Designing a minibinder against a zinc-ribbon domain-containing protein

The surface that the binder covers is made of a helix and the loops beside it, on a zinc-ribbon domain-containing protein from Pseudomonadota. The helix offers threonine, valine and methionine side chains. One loop displays an aspartate, a tyrosine and exposed backbone, and another carries a pair of aspartates. All structures and binding effects described here come from computation, and none has been measured.

The target sequence is: MALVKCHECGAEVSSKAKACPSCGAKPKRKFSVLKWGAGIFVAFIAYGAYVDSNMTPEQKAARAEARAARDAEDAKQAAEKKARDDEKACSNQTTAFVMSQSFVKQRLKAPASADFPYVTDDGVKTSYRGDCTHEVLAYVDSQNSFGAKIRTKYYVKLKNQKGTDDWRLLDIKISE

The starting binder, 76 residues long, is: DNEIRAAMAIAKAYEKEVKKVVKYIKKNASNDPKKIIKLISRFLKKNQRRFKKAGMSRSLRKLVINFLLGMILDLL

Predicted starting complex, target first:
């Protein structure tokens, strides 16, 4: 049994205590598994050094070539996954609808009064044209210059810069 | 636009819940469009009530719900 100092208050506390009786702080748990892991780690390093010192130049070249092939395959799979993820993100029609609202809102007389629908509401149409390009036909309810609520129909064509959250306005038409 | 970016960040914080509900839908409703719509609506209504109780404005709630819906449809 050993006394250690509490890391919060400095009071002496039993190393087996679950909490410091003076301040209630829980001691950091030290795992004996670190000692076993250190021994295994040292043995692994020593074995690796021994193997490396006994390899021929041809064996070292073969091992390096095998690692390069694995790394190339891993890079290929990561690139393929990234390409799929970027395509999914840029072709998402709900995101295009939400992003189109920023362009429309900038052109309203009372943008703070703007009430946009849900993407699934009647009168909302989204179309994906390929190449991260979308067309949105929708509406917004907002106040006119007299404070009356009106419904304004709009068309927006917009394009995502693939791999980013940036959207560029290509065309906008607001009826009223 | 700070509100849209905030809504996107909030919706991303729910990614684990979205993945759980999509997994449930795929297991229990894979070939029944009416059941799929019902489960999605239930999830969105639950979160809409949660956001309203948390004090979110109507505009922010609508944006977050739209992003959550987009995430669900993308994973299905």
């Amino acid at each position: 049994m050993a006394l250690v100092k509490c890391h919060e208050c400095g009071a002496e506390v039993s190393s087996k205590a679950k909490a410091c009786p003076s301040c209630g702080a829980k001691p950091k748990r030290k795992f004996s598994v670190l000692k076993w892991g250190a021994g295994i780690f040292v043995a692994f390093i020593a074995y690796g050094a021994y193997v490396d010192s006994n390899m021929t130049p041809e064996q070292k070249a073969a091992r390096a070539e095998a690692r390069a092939a694995r790394d190339a395959e891993d890079a290929k799979q990561a690139a393929e996954k990234k390409a799929r993820d970027d395509e999914k993100a840029c072709s998402n029609q709900t995101t295009a609808f939400v992003m189109s609202q920023s362009f429309v809102k900038q052109r309203l007389k009372a943008p703070a009064s703007a009430d946009f629908p849900y993407v699934t509401d009647d009168g909302v149409k989204t179309s994906y044209r390929g190449d991260c390009t979308h067309e949105v036909l929708a509406y917004v309810d907002s106040q006119n210059s007299f404070g009356a609520k009106i419904r304004t129909k709009y068309y927006v064509k917009l394009k995502n810069q693939k791999g980013t959250d940036d959207w560029r306005l290509l065309d906008i038409k607001i009826s009223e | 636009d700070n509100e849209i970016r905030a809504a996107m960040a909030i919706a991303k914080a729910y990614e684990k819940e979205v993945k759980k509900v999509v997994k449930y839908i795929k297991k229990n409703a894979s070939n029944d469009p009416k059941k799929i719509i019902k489960l999605i609506s239930r999830f969105l209504k639950k979160n809409q009530r949660r956001f309203k109780k948390a004090g979110m404005s109507r505009s922010l709630r609508k944006l977050v719900i739209n992003f959550l819906l987009g995430m669900i449809l993308d994973l299905l």

At the start, the binder's first helix places Ile4 against target Met99 and Ser102, and Met8 against target Asp165. Its third helix runs along the target loop from Asp115 to Thr120 and rests Phe67 on target Thr95 and Val98. Each design is made from the best one so far, called the template, and is compared with it.

The Asp1Gln mutant looks like an improvement in predicted binding. At the binder's N-terminal tip, aspartate only grazes target Ser102, whereas glutamine hydrogen-bonds to it, plausibly because the longer, neutral amide reaches the hydroxyl more easily. Other contacts shift too. Binder Arg5 gains a hydrogen bond to the backbone of target Asp165, Ile4 moves from target Ser102 to Val98, and Asp74 leaves target Lys88 to bond with Asn92. This design becomes the template.

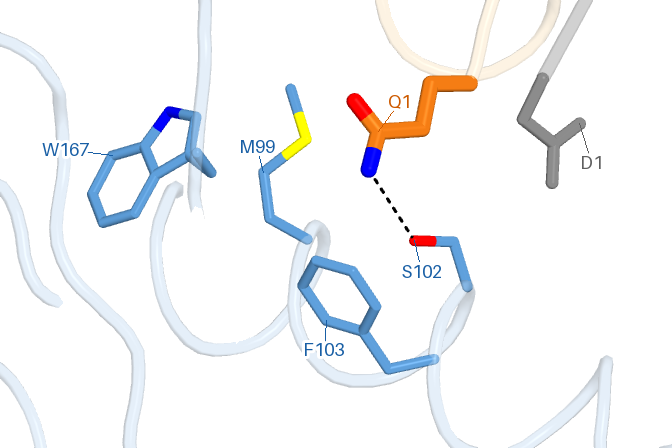
Asp1Gln near target Met99, Ser102, Phe103 and Trp167, with the old side chain gray, the new one orange and target residues blue. Only one of the repeated predictions is pictured each time, with dashes for its possible hydrogen bonds; only those that persist from model to model count as bonds in the text.

Consider Arg5Tyr, Ile65Leu and Leu69Arg together. Predicted affinity falls sharply, and the binder can no longer be placed reliably on the target. In the template, Arg5 on the first helix forms a salt bridge with target Asp166. On the third helix, Ile65 lies against target Tyr118, and Leu69 against Val119 and Thr120. Losing a charge pair or putting a charge into a largely nonpolar contact could each be costly, but the effects cannot be separated. The template stays.

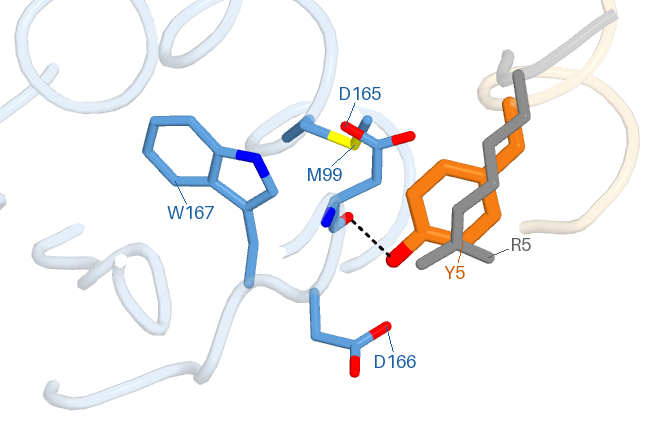
Arg5Tyr beside target Met99, Asp165, Asp166 and Trp167.

For Arg58Lys with Phe67Leu, both on the third helix, modelled binding is steady. Lysine gives up the salt bridge that arginine makes with target Asp115. Leucine keeps the ring's contact with target Val98 but not with Thr95, and binder Asn66 also slips off Val98. These contacts appear dispensable here, and the design is not adopted.

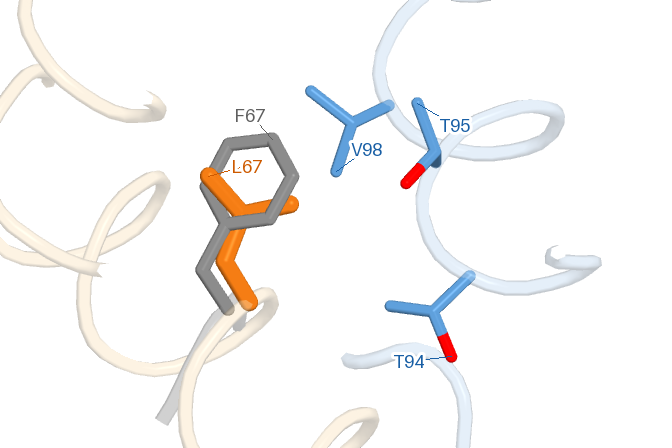
Phe67Leu with target Thr94, Thr95 and Val98.

Now, when it comes to Gln48Tyr, predicted binding stays where it was. This second-helix position only brushes target Tyr118 with either side chain, so the added ring seems to find little to stack on. The template keeps glutamine.

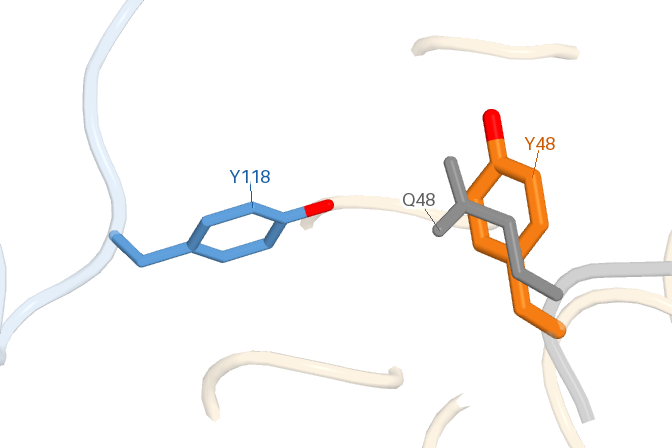
Gln48Tyr next to target Tyr118.

Honestly, the double mutant Ala6Met and Arg58Lys looks like a wash in the prediction. Position 6, on the binder's first helix, makes no lasting contact with the target as alanine or methionine. Lys58 again drops the salt bridge to target Asp115, perhaps at little cost because binder Lys62 also pairs with that aspartate. Neither mutation is kept.

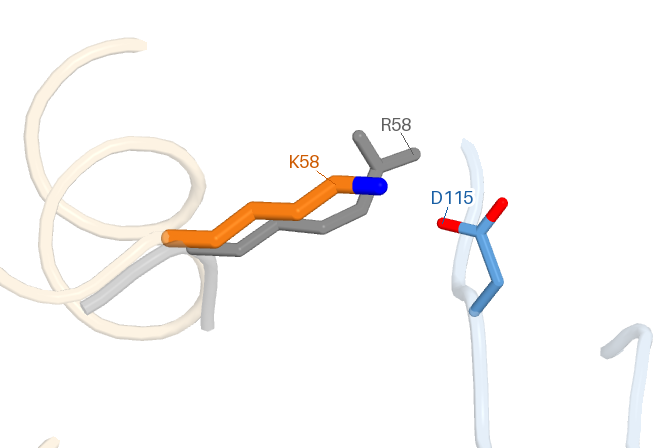
Arg58Lys and target Asp115.

Consider Arg5Asp alone. Relative to the template, computed affinity is greatly lowered, and no trustworthy bound arrangement emerges. Binder Arg5 lies along target Asp165, hydrogen-bonds to its backbone and pairs with Asp166. Aspartate is much shorter and brings a negative charge to an already acidic loop, so repulsion probably compounds the loss of those interactions. The mutation is discarded.

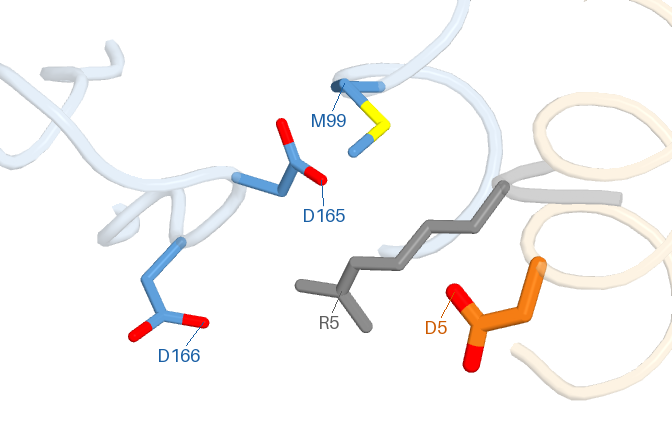
Arg5Asp with target Met99, Asp165 and Asp166.

For Ile4Val, Leu63Ser and Phe67Leu together, predicted binding is higher. All three shrink side chains that face the target helix. Val4 retains isoleucine's contacts with target Val98 and Met99. Ser63 skims target Val98, where leucine skims Gln101 as well, and Leu67 adds target Thr94 to the Thr95 and Val98 contacts of phenylalanine. Binder Met8 now meets target Thr95 and Asn66 bonds to the backbone of target Pro117, although Gln1 loses its bond to Ser102.

Smaller side chains may let the two surfaces settle together. Phe67Leu brings no gain in its earlier pairing, however, and no single mutation can take the credit. All three enter the template.

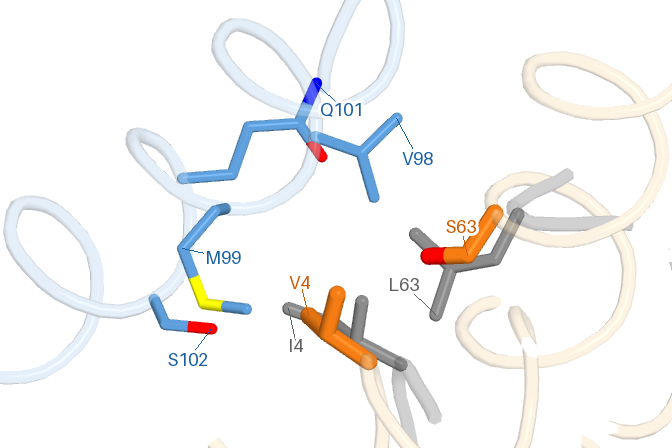
Ile4Val and Leu63Ser with target Val98, Met99, Gln101 and Ser102.

When it comes to Arg5Lys, Arg58Met and Asp74Asn, expected binding hardly moves. Lys5 loses the backbone bond to target Asp165 but preserves the salt bridge to Asp166, which suggests that charge is the main requirement there. Met58 cannot form arginine's salt bridge with target Asp115, and position 74, late in the third helix, stays at the fringe of target Asn92. Binder Gln48 gains a hydrogen bond to target Tyr118. The template is unchanged.

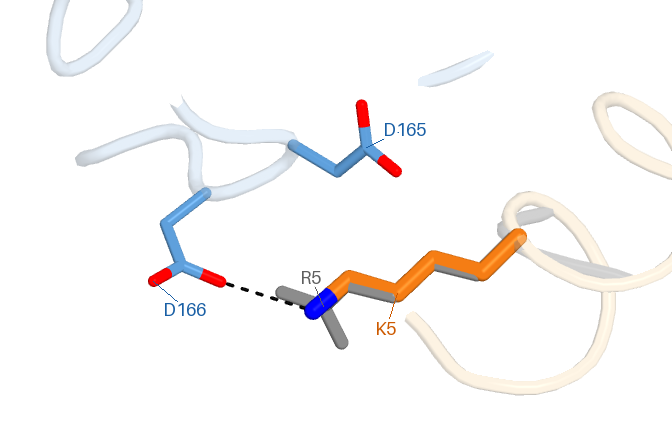
Arg5Lys beside target Asp165 and Asp166.

The Met8Phe and Lys62Tyr mutant looks like a large step backward in predicted binding, with no dependable model of the complex. In the template, Met8 touches target Thr95, while Lys62 pairs with target Asp115, bonds to the Phe116 backbone and leans on Tyr118. Both flexible chains become bulky rings, and either might crowd the interface. The design is set aside.

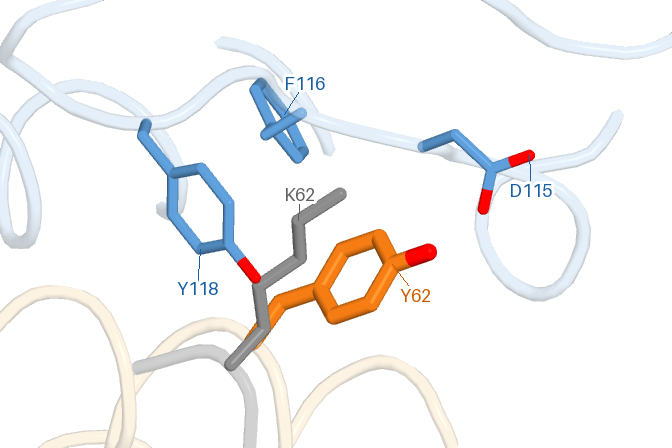
Lys62Tyr with target Asp115, Phe116 and Tyr118.

Consider Val4Ala with Gln48Glu. Predicted affinity is lowered, so the template stands. Alanine still reaches target Met99 but loses valine's contact with Val98, and binder Asn66 loses Val98 too. Glu48 remains as marginal to target Tyr118 as glutamine, and a new salt bridge from binder Glu3 to target Lys105 does not compensate. Poorer cover of Val98 is a reasonable explanation, though the added charge at position 48 may contribute.

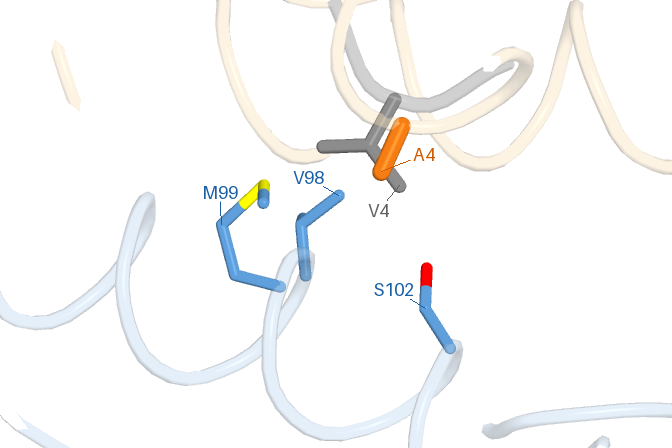
Val4Ala near target Val98, Met99 and Ser102.

For Lys62Gln, computed binding is steady. Glutamine trades lysine's salt bridge for a hydrogen bond to target Asp115 and lets go of Phe116 and Tyr118. Meanwhile, binder Glu3 and Ser59 engage target Lys105, and Asn66 meets target Phe97, which may offset the losses. A positive charge is evidently not essential at this position, but the template retains lysine.

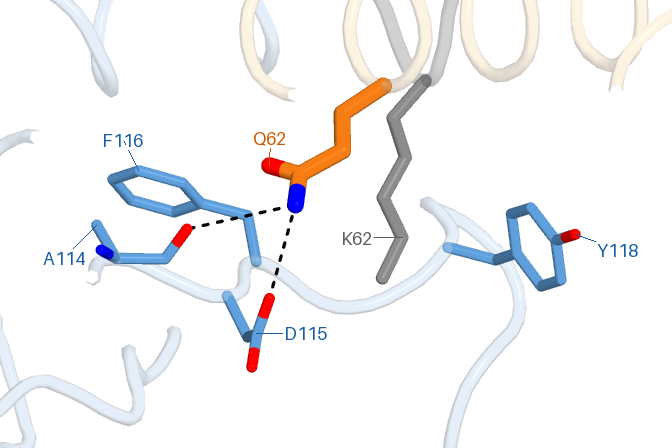
Lys62Gln with target Ala114, Asp115, Phe116 and Tyr118.

Now, with Glu3Gln, Arg5Asn and Ser63Asn, predicted binding gets much worse. Binder position 3 is only loosely near target Lys105 before and after, and Asn63 actually sits closer against target Val98 than serine does. The conspicuous loss is at position 5, where short, neutral asparagine forfeits both the salt bridge to target Asp166 and the backbone bond to Asp165. That is the likeliest cause, although it is not isolated here. None of these mutations is carried forward.

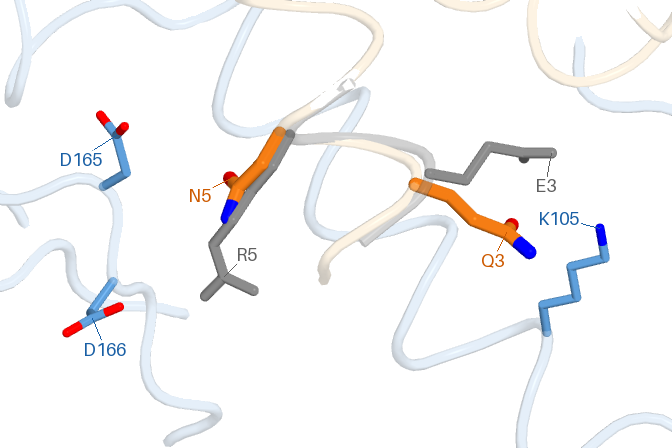
Arg5Asn and Glu3Gln with target Lys105, Asp165 and Asp166.

Honestly, the Lys62Arg and Asn66Thr mutant looks like a major setback in the prediction, and its position on the target is uncertain. Template Lys62 engages target Asp115, Phe116 and Tyr118. One helical turn away, Asn66 nestles against target Val98 and Tyr118 and hydrogen-bonds to the backbone of Pro117 and Val119. Such bonds demand precise geometry, which branched threonine may fail to supply, though the larger head of arginine could also interfere. The template stays.

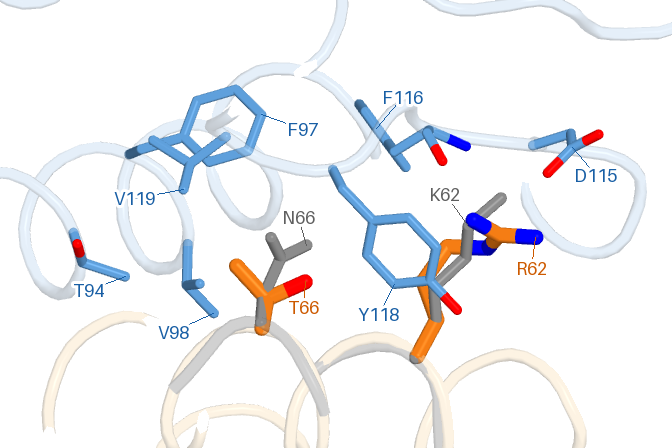
Asn66Thr and Lys62Arg among target residues including Val98, Asp115, Phe116, Tyr118 and Val119.

Consider Val4Asp, Asn66Asp and Leu67Tyr. Modelled affinity drops steeply, and no convincing complex is found. Asp4 puts a charge where valine covers target Val98 and Met99. Asp66 lacks the amide that can donate hydrogen bonds to the target backbone, and Tyr67 needs more room than leucine against target Thr94, Thr95 and Val98. Any of these could be responsible, and all are dropped.

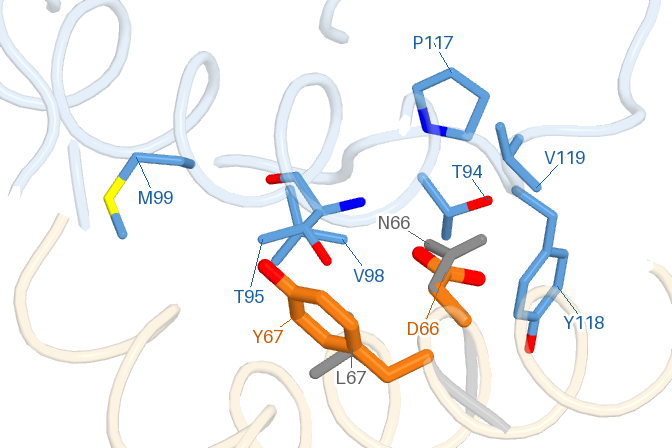
Asn66Asp and Leu67Tyr laid onto the template's pose, near target Thr94, Thr95, Val98, Pro117, Tyr118 and Val119.

For Gln1Tyr, predicted binding is about level. Glutamine in this template only grazes target Ser102 and Phe103, whereas tyrosine lies against Met99 and Phe103 and bonds to the Trp167 backbone. Binder Arg5, however, loses its backbone bond to target Asp165. The contacts do not clearly explain why the snugger tip earns nothing. Gln1 remains.

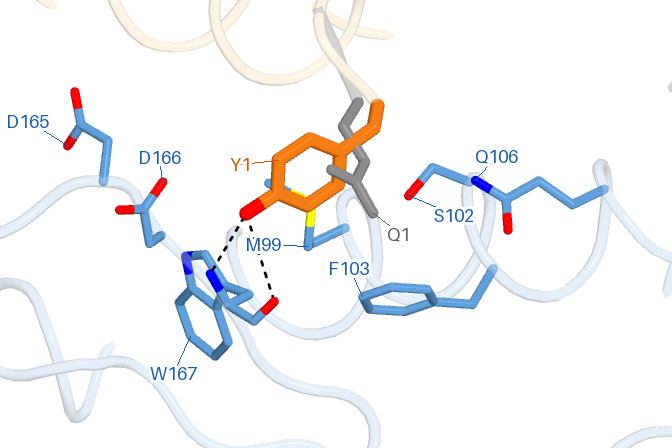
Gln1Tyr with target residues including Met99, Ser102, Phe103 and Trp167.

Now, when it comes to Arg5Lys with Lys12Arg, predicted binding gets better. Lys5 gives up arginine's backbone bond but rests against target Asp165 and Asp166 and keeps the salt bridge to the latter. Two turns along the first helix, Arg12 forms a salt bridge with target Asp165, where Lys12 has no persistent contact. Each aspartate now has a positive partner, which plausibly explains the gain, although neither mutation is tested alone. This design becomes the template.

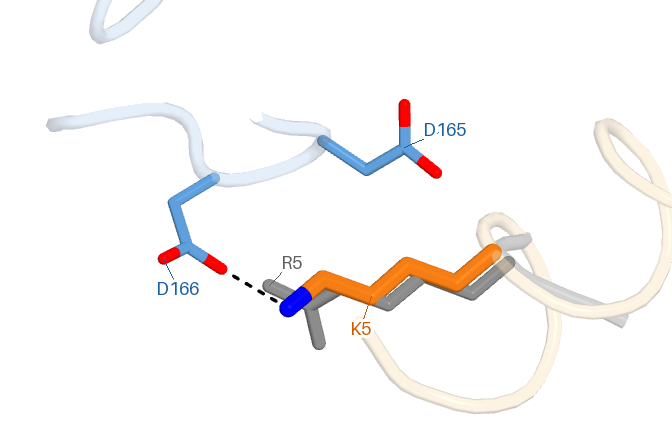
Arg5Lys with target Asp165 and Asp166.

The Gln1Met, Gln48Phe and Lys62Phe mutant looks like a long step backward in computed binding. Met1 keeps contact with target Met99 and adds Phe103, but lacks the bond that Gln1 now makes to the Trp167 backbone. Phe48 loses even a faint touch on target Tyr118, Phe62 keeps none of lysine's contacts with target Asp115, Phe116 and Tyr118, and binder Asn66 comes off target Val98. Since glutamine is tolerated at position 62, the trouble may be the loss of any polar group there. The template stands.

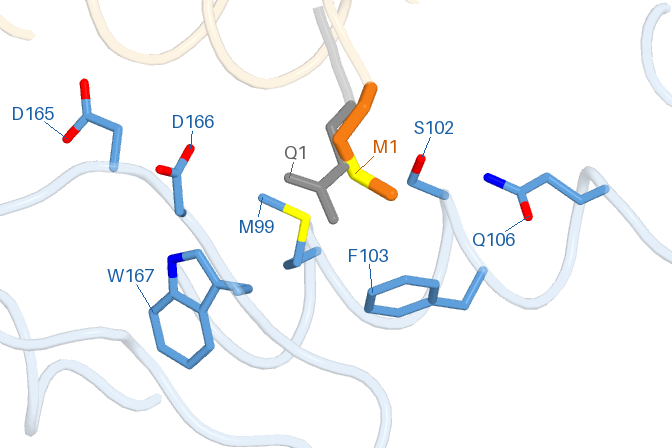
Gln1Met near target residues including Met99, Phe103 and Trp167.

Consider Lys5Asp. Predicted affinity is far lower, and the binder has no well-defined placement. Lysine's contacts with target Asp165 and Asp166 give way to what is probably charge repulsion. Even with binder Arg12 present, an acid is not tolerated here, and the mutation is rejected.

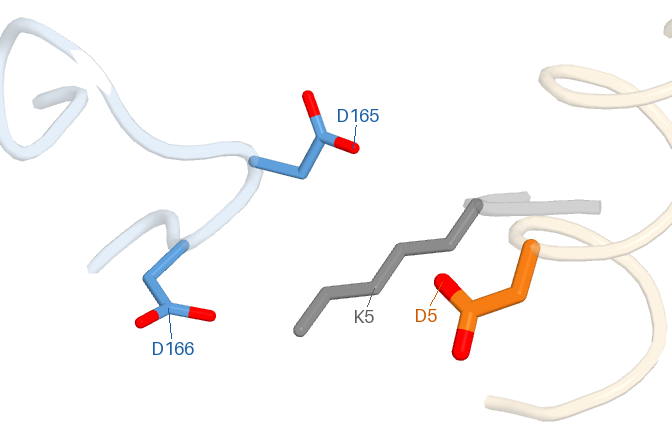
Lys5Asp beside target Asp165 and Asp166.

The best design overall carries Asp1Gln, Ile4Val, Arg5Lys, Lys12Arg, Leu63Ser and Phe67Leu. It is predicted to bind far better than the starting binder, and its interface is modelled with confidence.

Its sequence is: QNEVKAAMAIARAYEKEVKKVVKYIKKNASNDPKKIIKLISRFLKKNQRRFKKAGMSRSLRKSVINLLLGMILDLL

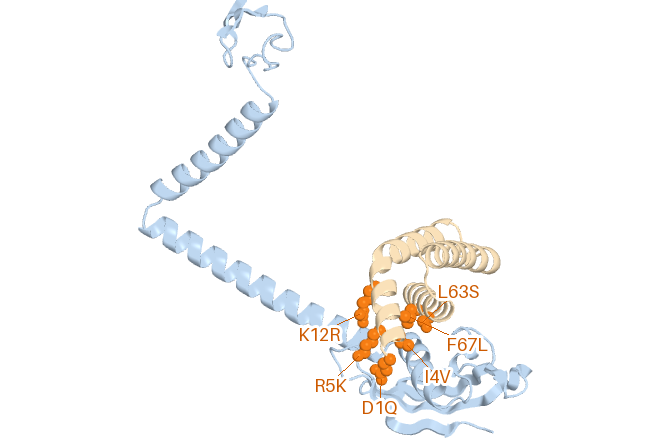
The whole final complex, with the target pale blue, the binder pale orange and side chains that differ from the start as orange spheres.

The predictions favor, most clearly, positive charge facing target Asp165 and Asp166: lysine or arginine at binder position 5, with Lys5 and Arg12 the best combination tried. Against target Thr94, Thr95, Val98 and Met99, they favor moderately sized nonpolar side chains such as Val4, Met8 and Leu67, with a small serine accepted at 63 and glutamine preferred to aspartate at the tip. Along the target loop from Asp115 to Thr120, the favored designs have lysine or glutamine at 62 and a backbone-bonding asparagine at 66, flanked by nonpolar Ile65 and Leu69. Binder positions 48 and 58 appear more permissive.

Above all, the predictions argue against an acid at binder position 5. On the weaker evidence of combined mutations, they also discourage neutral residues there, alanine or aspartate at 4, aromatic rings at 62 and any of the tested replacements for Asn66.